Biochemist: The target is a bacterial enzyme resembling RimI, the ribosomal protein S18 acetylase.

Target sequence: MAIKFREAGLTDLPKIMEIEQQGFTPEEAASERAMVERIGIISDSFIVAVNGTEEILGYVVGPVISQRYLSDELFDKTTANPTKGGFQAILSLAVEPSYRKQKVGSALLAEIKRIAIFHERIGITLTCLAELVPYYEKQGYSAEGLSNSQHAGEEWFNMVLLLK

Starting 73-residue minibinder: SNFEKEFARAIIEFLRMAEAEGMKDPRKMFEALLEFFRKKFPGQPEEAEELIEFLEKYYGGNPERFFRMLYER

Co-folded model of the target and the binder:
Amino acid sequence: MAIKFREAGLTDLPKIMEIEQQGFTPEEAASERAMVERIGIISDSFIVAVNGTEEILGYVVGPVISQRYLSDELFDKTTANPTKGGFQAILSLAVEPSYRKQKVGSALLAEIKRIAIFHERIGITLTCLAELVPYYEKQGYSAEGLSNSQHAGEEWFNMVLLLK
Amino acid sequence: SNFEKEFARAIIEFLRMAEAEGMKDPRKMFEALLEFFRKKFPGQPEEAEELIEFLEKYYGGNPERFFRMLYER
Repeated sequence: MAIKFREAGLTDLPKIMEIEQQGFTPEEAASERAMVERIGIISDSFIVAVNGTEEILGYVVGPVISQRYLSDELFDKTTANPTKGGFQAILSLAVEPSYRKQKVGSALLAEIKRIAIFHERIGITLTCLAELVPYYEKQGYSAEGLSNSQHAGEEWFNMVLLLK
Repeated sequence: SNFEKEFARAIIEFLRMAEAEGMKDPRKMFEALLEFFRKKFPGQPEEAEELIEFLEKYYGGNPERFFRMLYER
């Protein structure tokens, strides 16, 4: 299967929301408003993976932040990315259920890494549930302890990939 | 496309304005949003109308989904 990458656009929104709501609990999932803000403000780090018929396979999105770790306000408000530097945060990495286990997730992580390197980001930072720590460690991320995040009332682990 | 990103930013602009004015009725907000778009992009009427039709297709029957506040707490 050939995978292509592009920035998300507004016409992707219904499919993005479908995938988001299938991949996350109602408390974890972003709202339409949050995704519209990300499309409008941080499209340069909102990447969709598509197949040869432009079917959306998955997406990865997050703002560039000045801190090493995520904070809860990032899920609620979006600000523009700086031209260089900072940490590339990932707020959502989601794959269409029918395309899971076909390396779409790892392909998206590789693409956002390529983009982060191009913009001279210091690293990539995310939080994940304990069961996903091994998945990100296989992608080169280091577990750096429990996050202070209370997002969705869950315990999150900080995961960081340094690029410099 | 670049126009889809501009359109998304216009939605955000509208939402901030509607909140500042205290608009609460999702149906009236949706109608006002569509009128806002027609005025916002007078030089690109075909592209704007396509995206207006898209919004009506997916949200016109249930506009409260589109304007639901992000988090309750």

Where do they meet?

Structural biologist: On a mostly helical surface, where the target's nonpolar Leu10, Pro14, Val36 and Ile39 lie among charged Glu7, Glu32 and Arg33. Every structure and outcome here is computed, and none comes from an experiment.

Biochemist: The first step mutates the binder with Met69Val. What happens?

Structural biologist: Met69, in helix 4, only grazes target Arg33. Predicted affinity is about unchanged, so the start remains the running best. Valine rests against target Ser31, apparently trading one marginal contact for another.

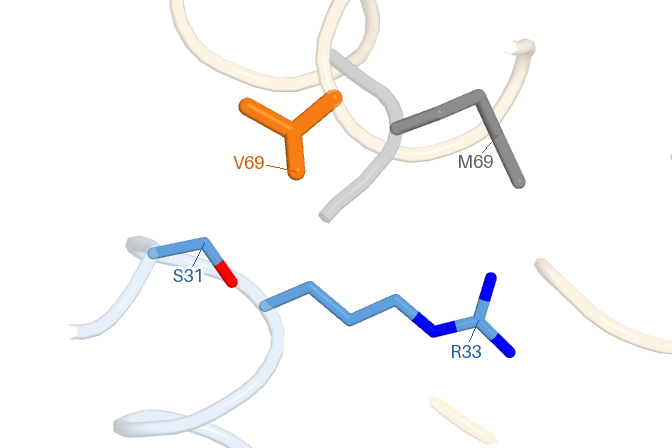
Met69Val near target Ser31 and Arg33, with the old side chain gray, the new one orange and target residues blue. These views use one predicted model apiece and draw its polar contacts as dashes; the text goes by what most predictions agree on, which may be fewer bonds.

Biochemist: And Glu4Arg/Ile11Ala?

Structural biologist: Both are in helix 1. Glu4 hydrogen-bonds to target Leu10 and Thr11, while Ile11 packs against target Leu10 and Val36. This variant is expected to be a far weaker binder. It cannot be placed confidently, so lost hydrogen bonds, lost packing or both could be responsible.

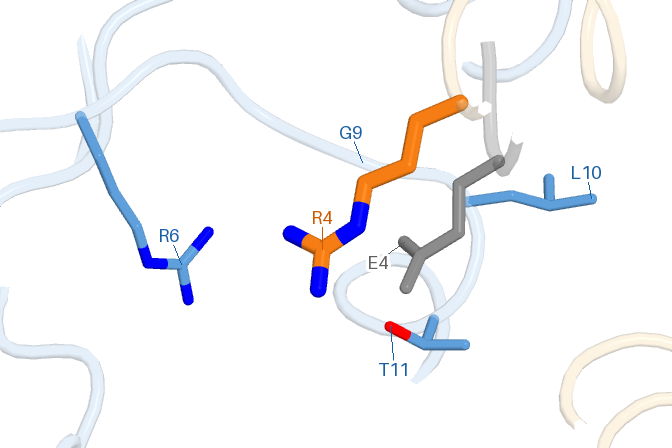
Glu4Arg with target Gly9, Leu10 and Thr11.

Biochemist: What about Arg16Asp/Leu70Val?

Structural biologist: Arg16, in helix 1, brushes target Ile41; Leu70, in helix 4, has no consistent contact. Predicted affinity increases greatly, making this the running best. Asp16 forms a salt bridge with target Arg33, which Val70 just reaches, and binder Tyr58 gains contacts with target Leu13 and Glu32. Charge pairing plausibly helps, though neither mutation is tested alone.

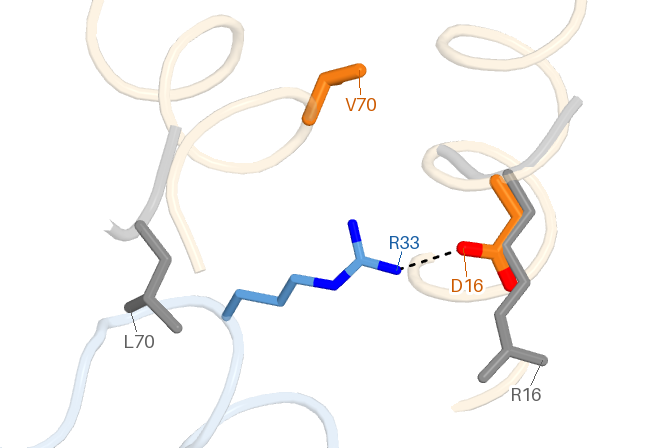
Arg16Asp/Leu70Val with target Arg33, the old binder overlaid on the new pose.

Biochemist: What does Glu4Ile do to that design?

Structural biologist: Glu4 hydrogen-bonds to the backbone of target Leu10. The mutant is predicted to bind much more weakly. Isoleucine touches target Gly9, but its side chain cannot accept a hydrogen bond, which probably explains the loss.

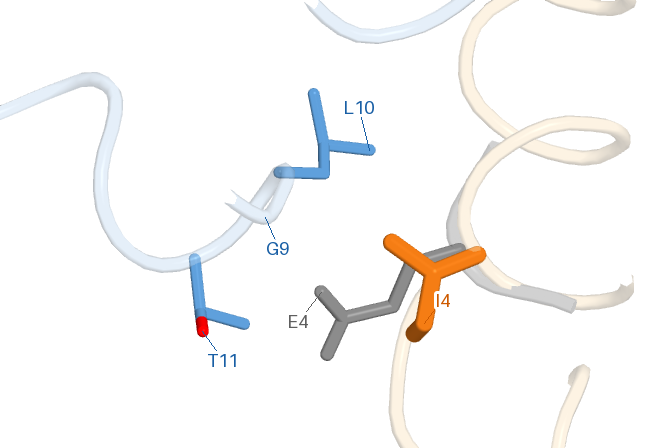
Glu4Ile beside target Gly9, Leu10 and Thr11.

Biochemist: And Leu15Ala?

Structural biologist: Leu15, in helix 1, lies against target Arg33. The mutation is predicted to stabilize the complex and is carried forward. Alanine hardly reaches that arginine, which gains a salt bridge with binder Glu19, although binder Arg65 loses its bridge to target Glu32. A smaller side chain may give Arg33 room to meet the binder's acids.

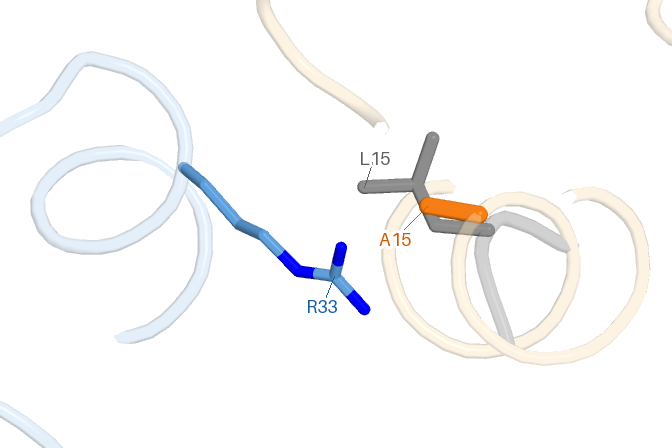
Leu15Ala beside target Arg33.

Biochemist: How about Arg65Tyr/Met69Gln, in helix 4?

Structural biologist: Arg65 now only skims target Glu32, while Met69 packs against target Glu32 and Arg33. Predicted affinity is much lower. Tyrosine makes glancing contact with both, glutamine has no stable partner, and binder Glu19 loses its salt bridge. New packing elsewhere apparently cannot compensate, but either mutation could be the cause.

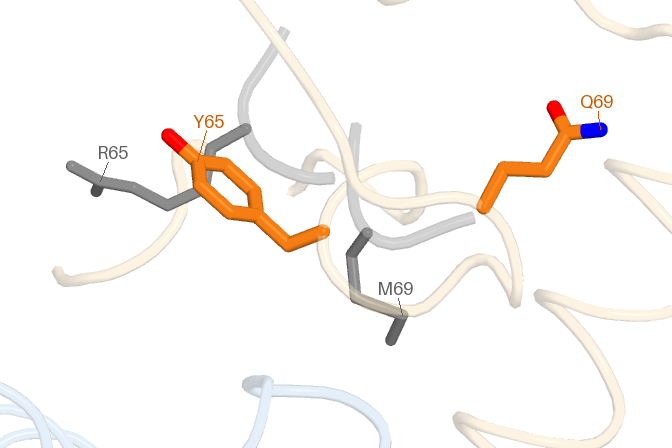
Arg65Tyr/Met69Gln, with the old binder overlaid on the new pose.

Biochemist: What follows from Asp16Asn?

Structural biologist: Asp16 pairs with target Arg33. Predicted affinity hardly moves, and aspartate stays. Asparagine hydrogen-bonds to the same arginine, suggesting that a neutral polar partner suffices here.

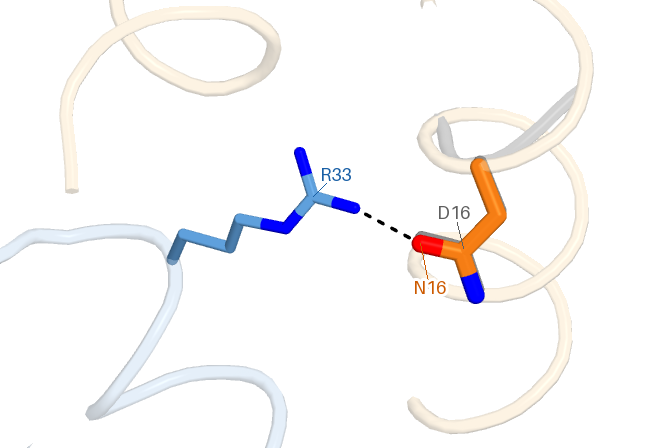
Asp16Asn beside target Arg33.

Biochemist: And Gly43Asp?

Structural biologist: Gly43 sits in a binder loop with no persistent target contact. The variant is predicted to bind more tightly and becomes the running best. Aspartate has no persistent contact either. Binder Arg65 regains its salt bridge with target Glu32, but the contacts don't explain how the loop mutation helps.

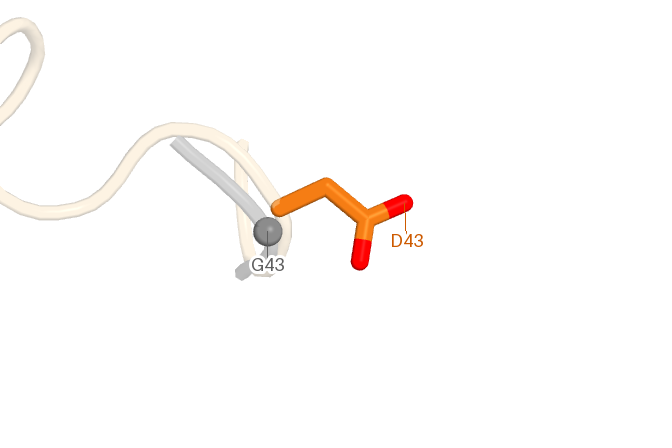
Gly43Asp, with no target residue near enough to show.

Biochemist: What about Lys5Leu/Arg65Ala?

Structural biologist: Lys5, in helix 1, forms a salt bridge with target Glu7 and a hydrogen bond with target Ser43; Arg65 pairs with target Glu32. Predicted affinity decreases sharply. The binder sits differently, with Leu5 against target Leu13, Pro14, Met17 and Glu32, and Ala65 disengaged. The two charge pairs may have helped set its orientation.

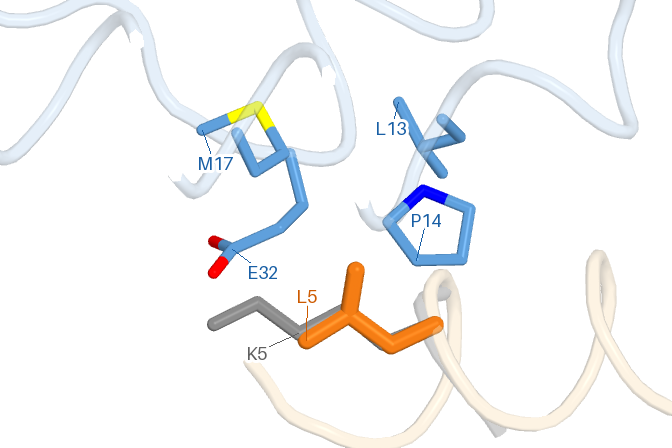
Lys5Leu with target Leu13, Pro14, Met17 and Glu32, the old binder overlaid on the new pose.

Biochemist: And Ala15Gly/Tyr58Gln?

Structural biologist: Ala15 grazes target Arg33. Tyr58, in helix 3, covers target Leu13, Pro14 and Glu32, hydrogen-bonding to the last. Together the mutations are predicted to destabilize the complex severely. Gln58 keeps only the proline contact, Gly15 keeps none, and binder Glu19 loses its bridge. Lost aromatic packing and a helix loosened by glycine could both contribute.

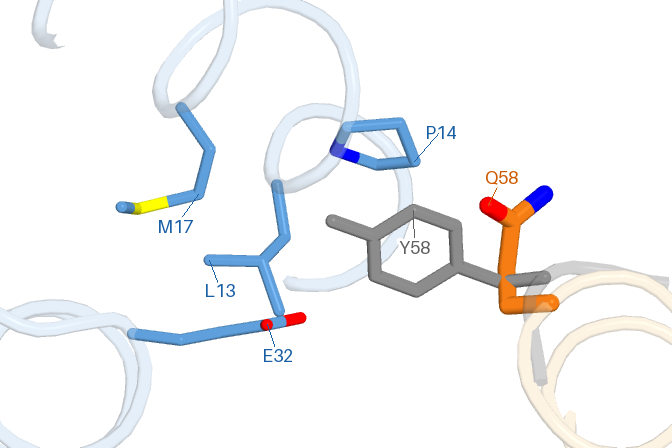
Tyr58Gln with target Leu13, Pro14, Met17 and Glu32.

Biochemist: What does Arg9Gln do?

Structural biologist: Arg9, in helix 1, lies over target Gly40 and Ile41 and hydrogen-bonds to the glycine's backbone. Predicted affinity is similar, so arginine remains. Glutamine preserves both interactions with the glycine, which suggests the charge is dispensable.

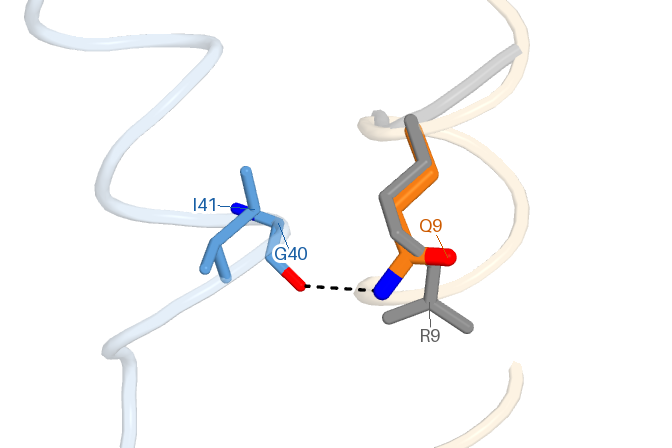
Arg9Gln beside target Gly40 and Ile41.

Biochemist: And Phe54Ser?

Structural biologist: Phe54, in helix 3, rests on target Leu10, Thr11 and Pro14. The mutant is expected to be a weaker binder. Serine only just reaches the threonine, probably leaving this largely nonpolar patch poorly covered.

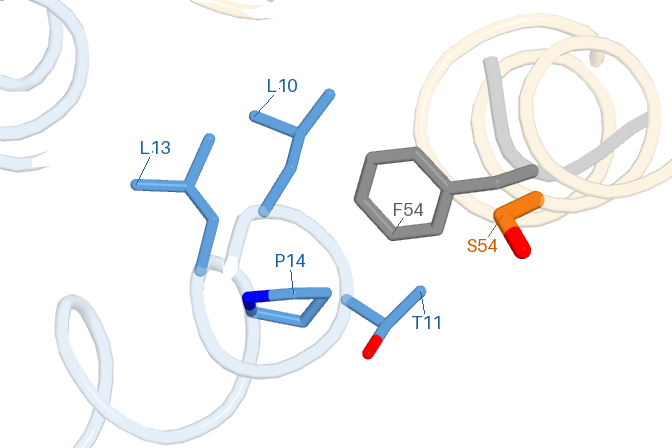
Phe54Ser with target Leu10, Thr11, Leu13 and Pro14.

Biochemist: How does Ile12Arg fare?

Structural biologist: Ile12, in helix 1, packs against target Val36 and Glu37. Predicted affinity is far lower, and no reliable binding arrangement emerges. A long, charged side chain presumably fits badly against the valine, even with a glutamate nearby.

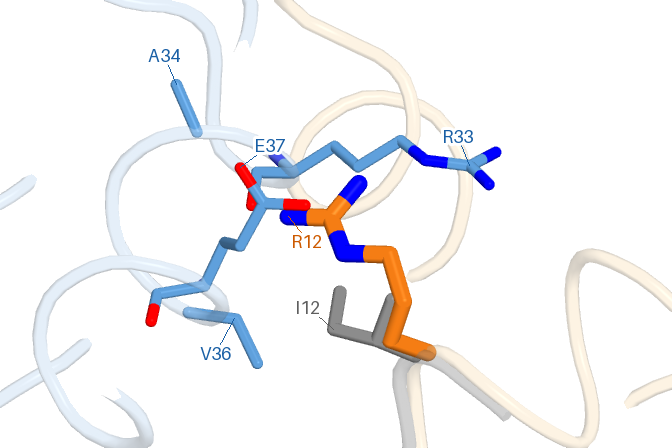
Ile12Arg overlaid on the earlier design's pose, with target Arg33, Val36 and Glu37.

Biochemist: And Arg73Lys?

Structural biologist: Arg73, at the binder's tail, touches target Arg33 despite their like charges. Predicted affinity holds about level, and the running best stands. Lysine adds a backbone hydrogen bond with target Ser31 but keeps the packing and the like-charge pairing, perhaps why little changes.

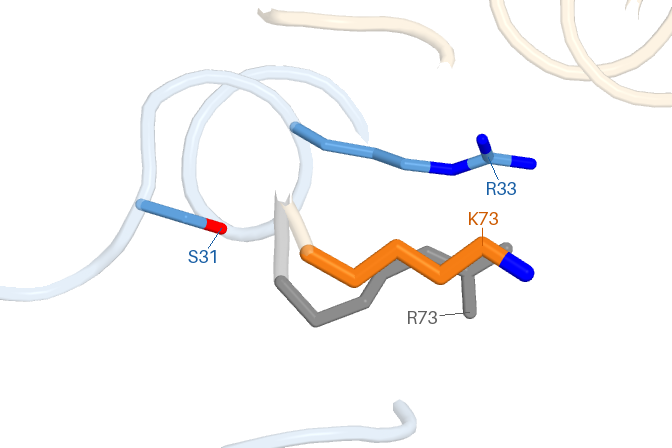
Arg73Lys with target Ser31 and Arg33.

Biochemist: What about Arg9Lys?

Structural biologist: Arg9 still contacts target Gly40 and Ile41, with its hydrogen bond to the glycine. Predicted affinity is essentially the same, so arginine stays. Lysine keeps the packing without that bond, so the bond also seems optional. Binder Glu4 loses its hydrogen bond to target Leu10 as well, so that bond alone may not explain the Glu4Ile result.

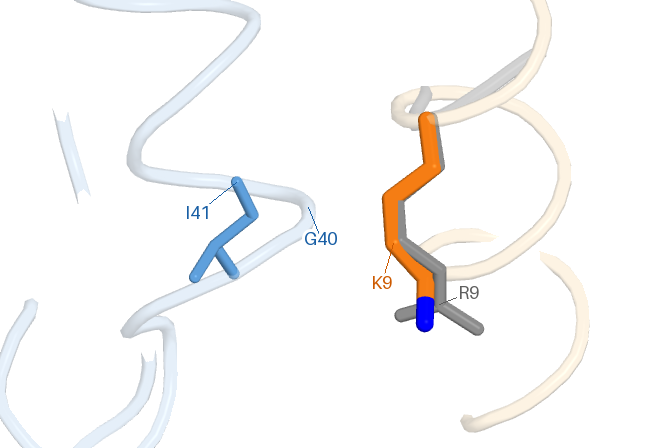
Arg9Lys beside target Gly40 and Ile41.

Biochemist: And Ala8Met?

Structural biologist: Ala8, in helix 1, sits against target Ile39. This variant is predicted to bind far more weakly. Methionine meets target Val36 instead, and binder Lys5 loses its hold on target Glu7 and Ser43. The added bulk likely displaces the helix.

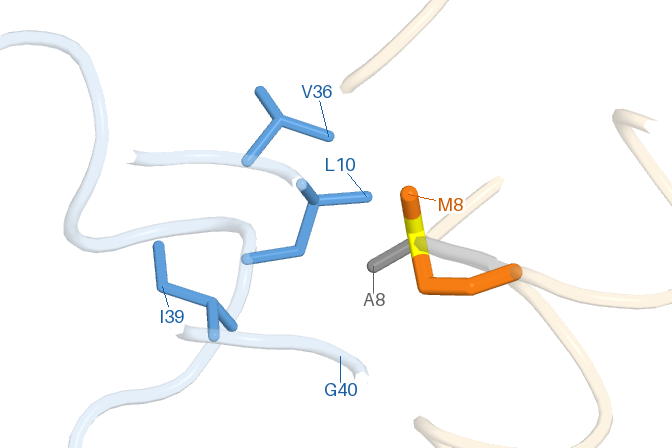
Ala8Met with target Leu10, Val36, Ile39 and Gly40.

Biochemist: What happens with Phe54Asn/Arg65Asn?

Structural biologist: Phe54 covers target Leu10, Thr11 and Pro14, and Arg65 bridges to target Glu32. Predicted affinity decreases greatly. Asn54 merely brushes the threonine, and Asn65 has no lasting contact. Losing packing and a salt bridge together probably explains it, though their shares are unknown.

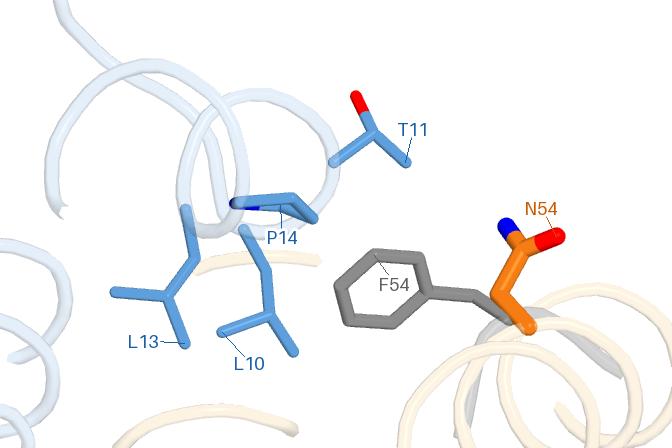
Phe54Asn with target Leu10, Thr11, Leu13 and Pro14.

Biochemist: Which design is best overall?

Structural biologist: The one carrying Leu15Ala/Arg16Asp/Gly43Asp/Leu70Val. It is expected to be a far stronger binder than the start, and its interface is confidently modelled.

Its sequence: SNFEKEFARAIIEFADMAEAEGMKDPRKMFEALLEFFRKKFPDQPEEAEELIEFLEKYYGGNPERFFRMVYER

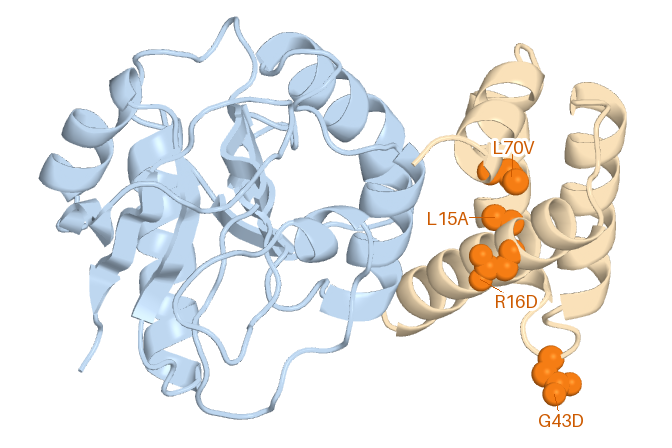
The final complex, with the target pale blue, the binder pale orange and side chains that differ from the start as orange spheres.

Biochemist: So what does this target want from a binder?

Structural biologist: The predictions favor a close nonpolar fit along binder helix 1: small Ala8 against target Ile39, with Ile11 and Ile12 around target Val36. From helix 3, they favor aromatic Phe54 and Tyr58 over the target patch of Leu10, Leu13 and Pro14.

Around that core, they favor polar partners: binder Glu4 by the backbone of target Leu10, and binder Lys5 and Arg65 opposite target Glu7 and Glu32. Target Arg33 is best met by binder Asp16 or Asn16 and Glu19, with a small Ala15 alongside. The evidence for binder Lys5, Ile11, Tyr58 and Arg65 comes from paired mutations, and for Glu19 from contacts alone. Aspartate is favored at binder position 43 for unclear reasons, while positions 9 and 73 tolerate the similar polar residues tried.

On the binder, the predictions argue against bulk at position 8, arginine at 12, isoleucine at 4, and small polar replacements for the aromatic ring at 54.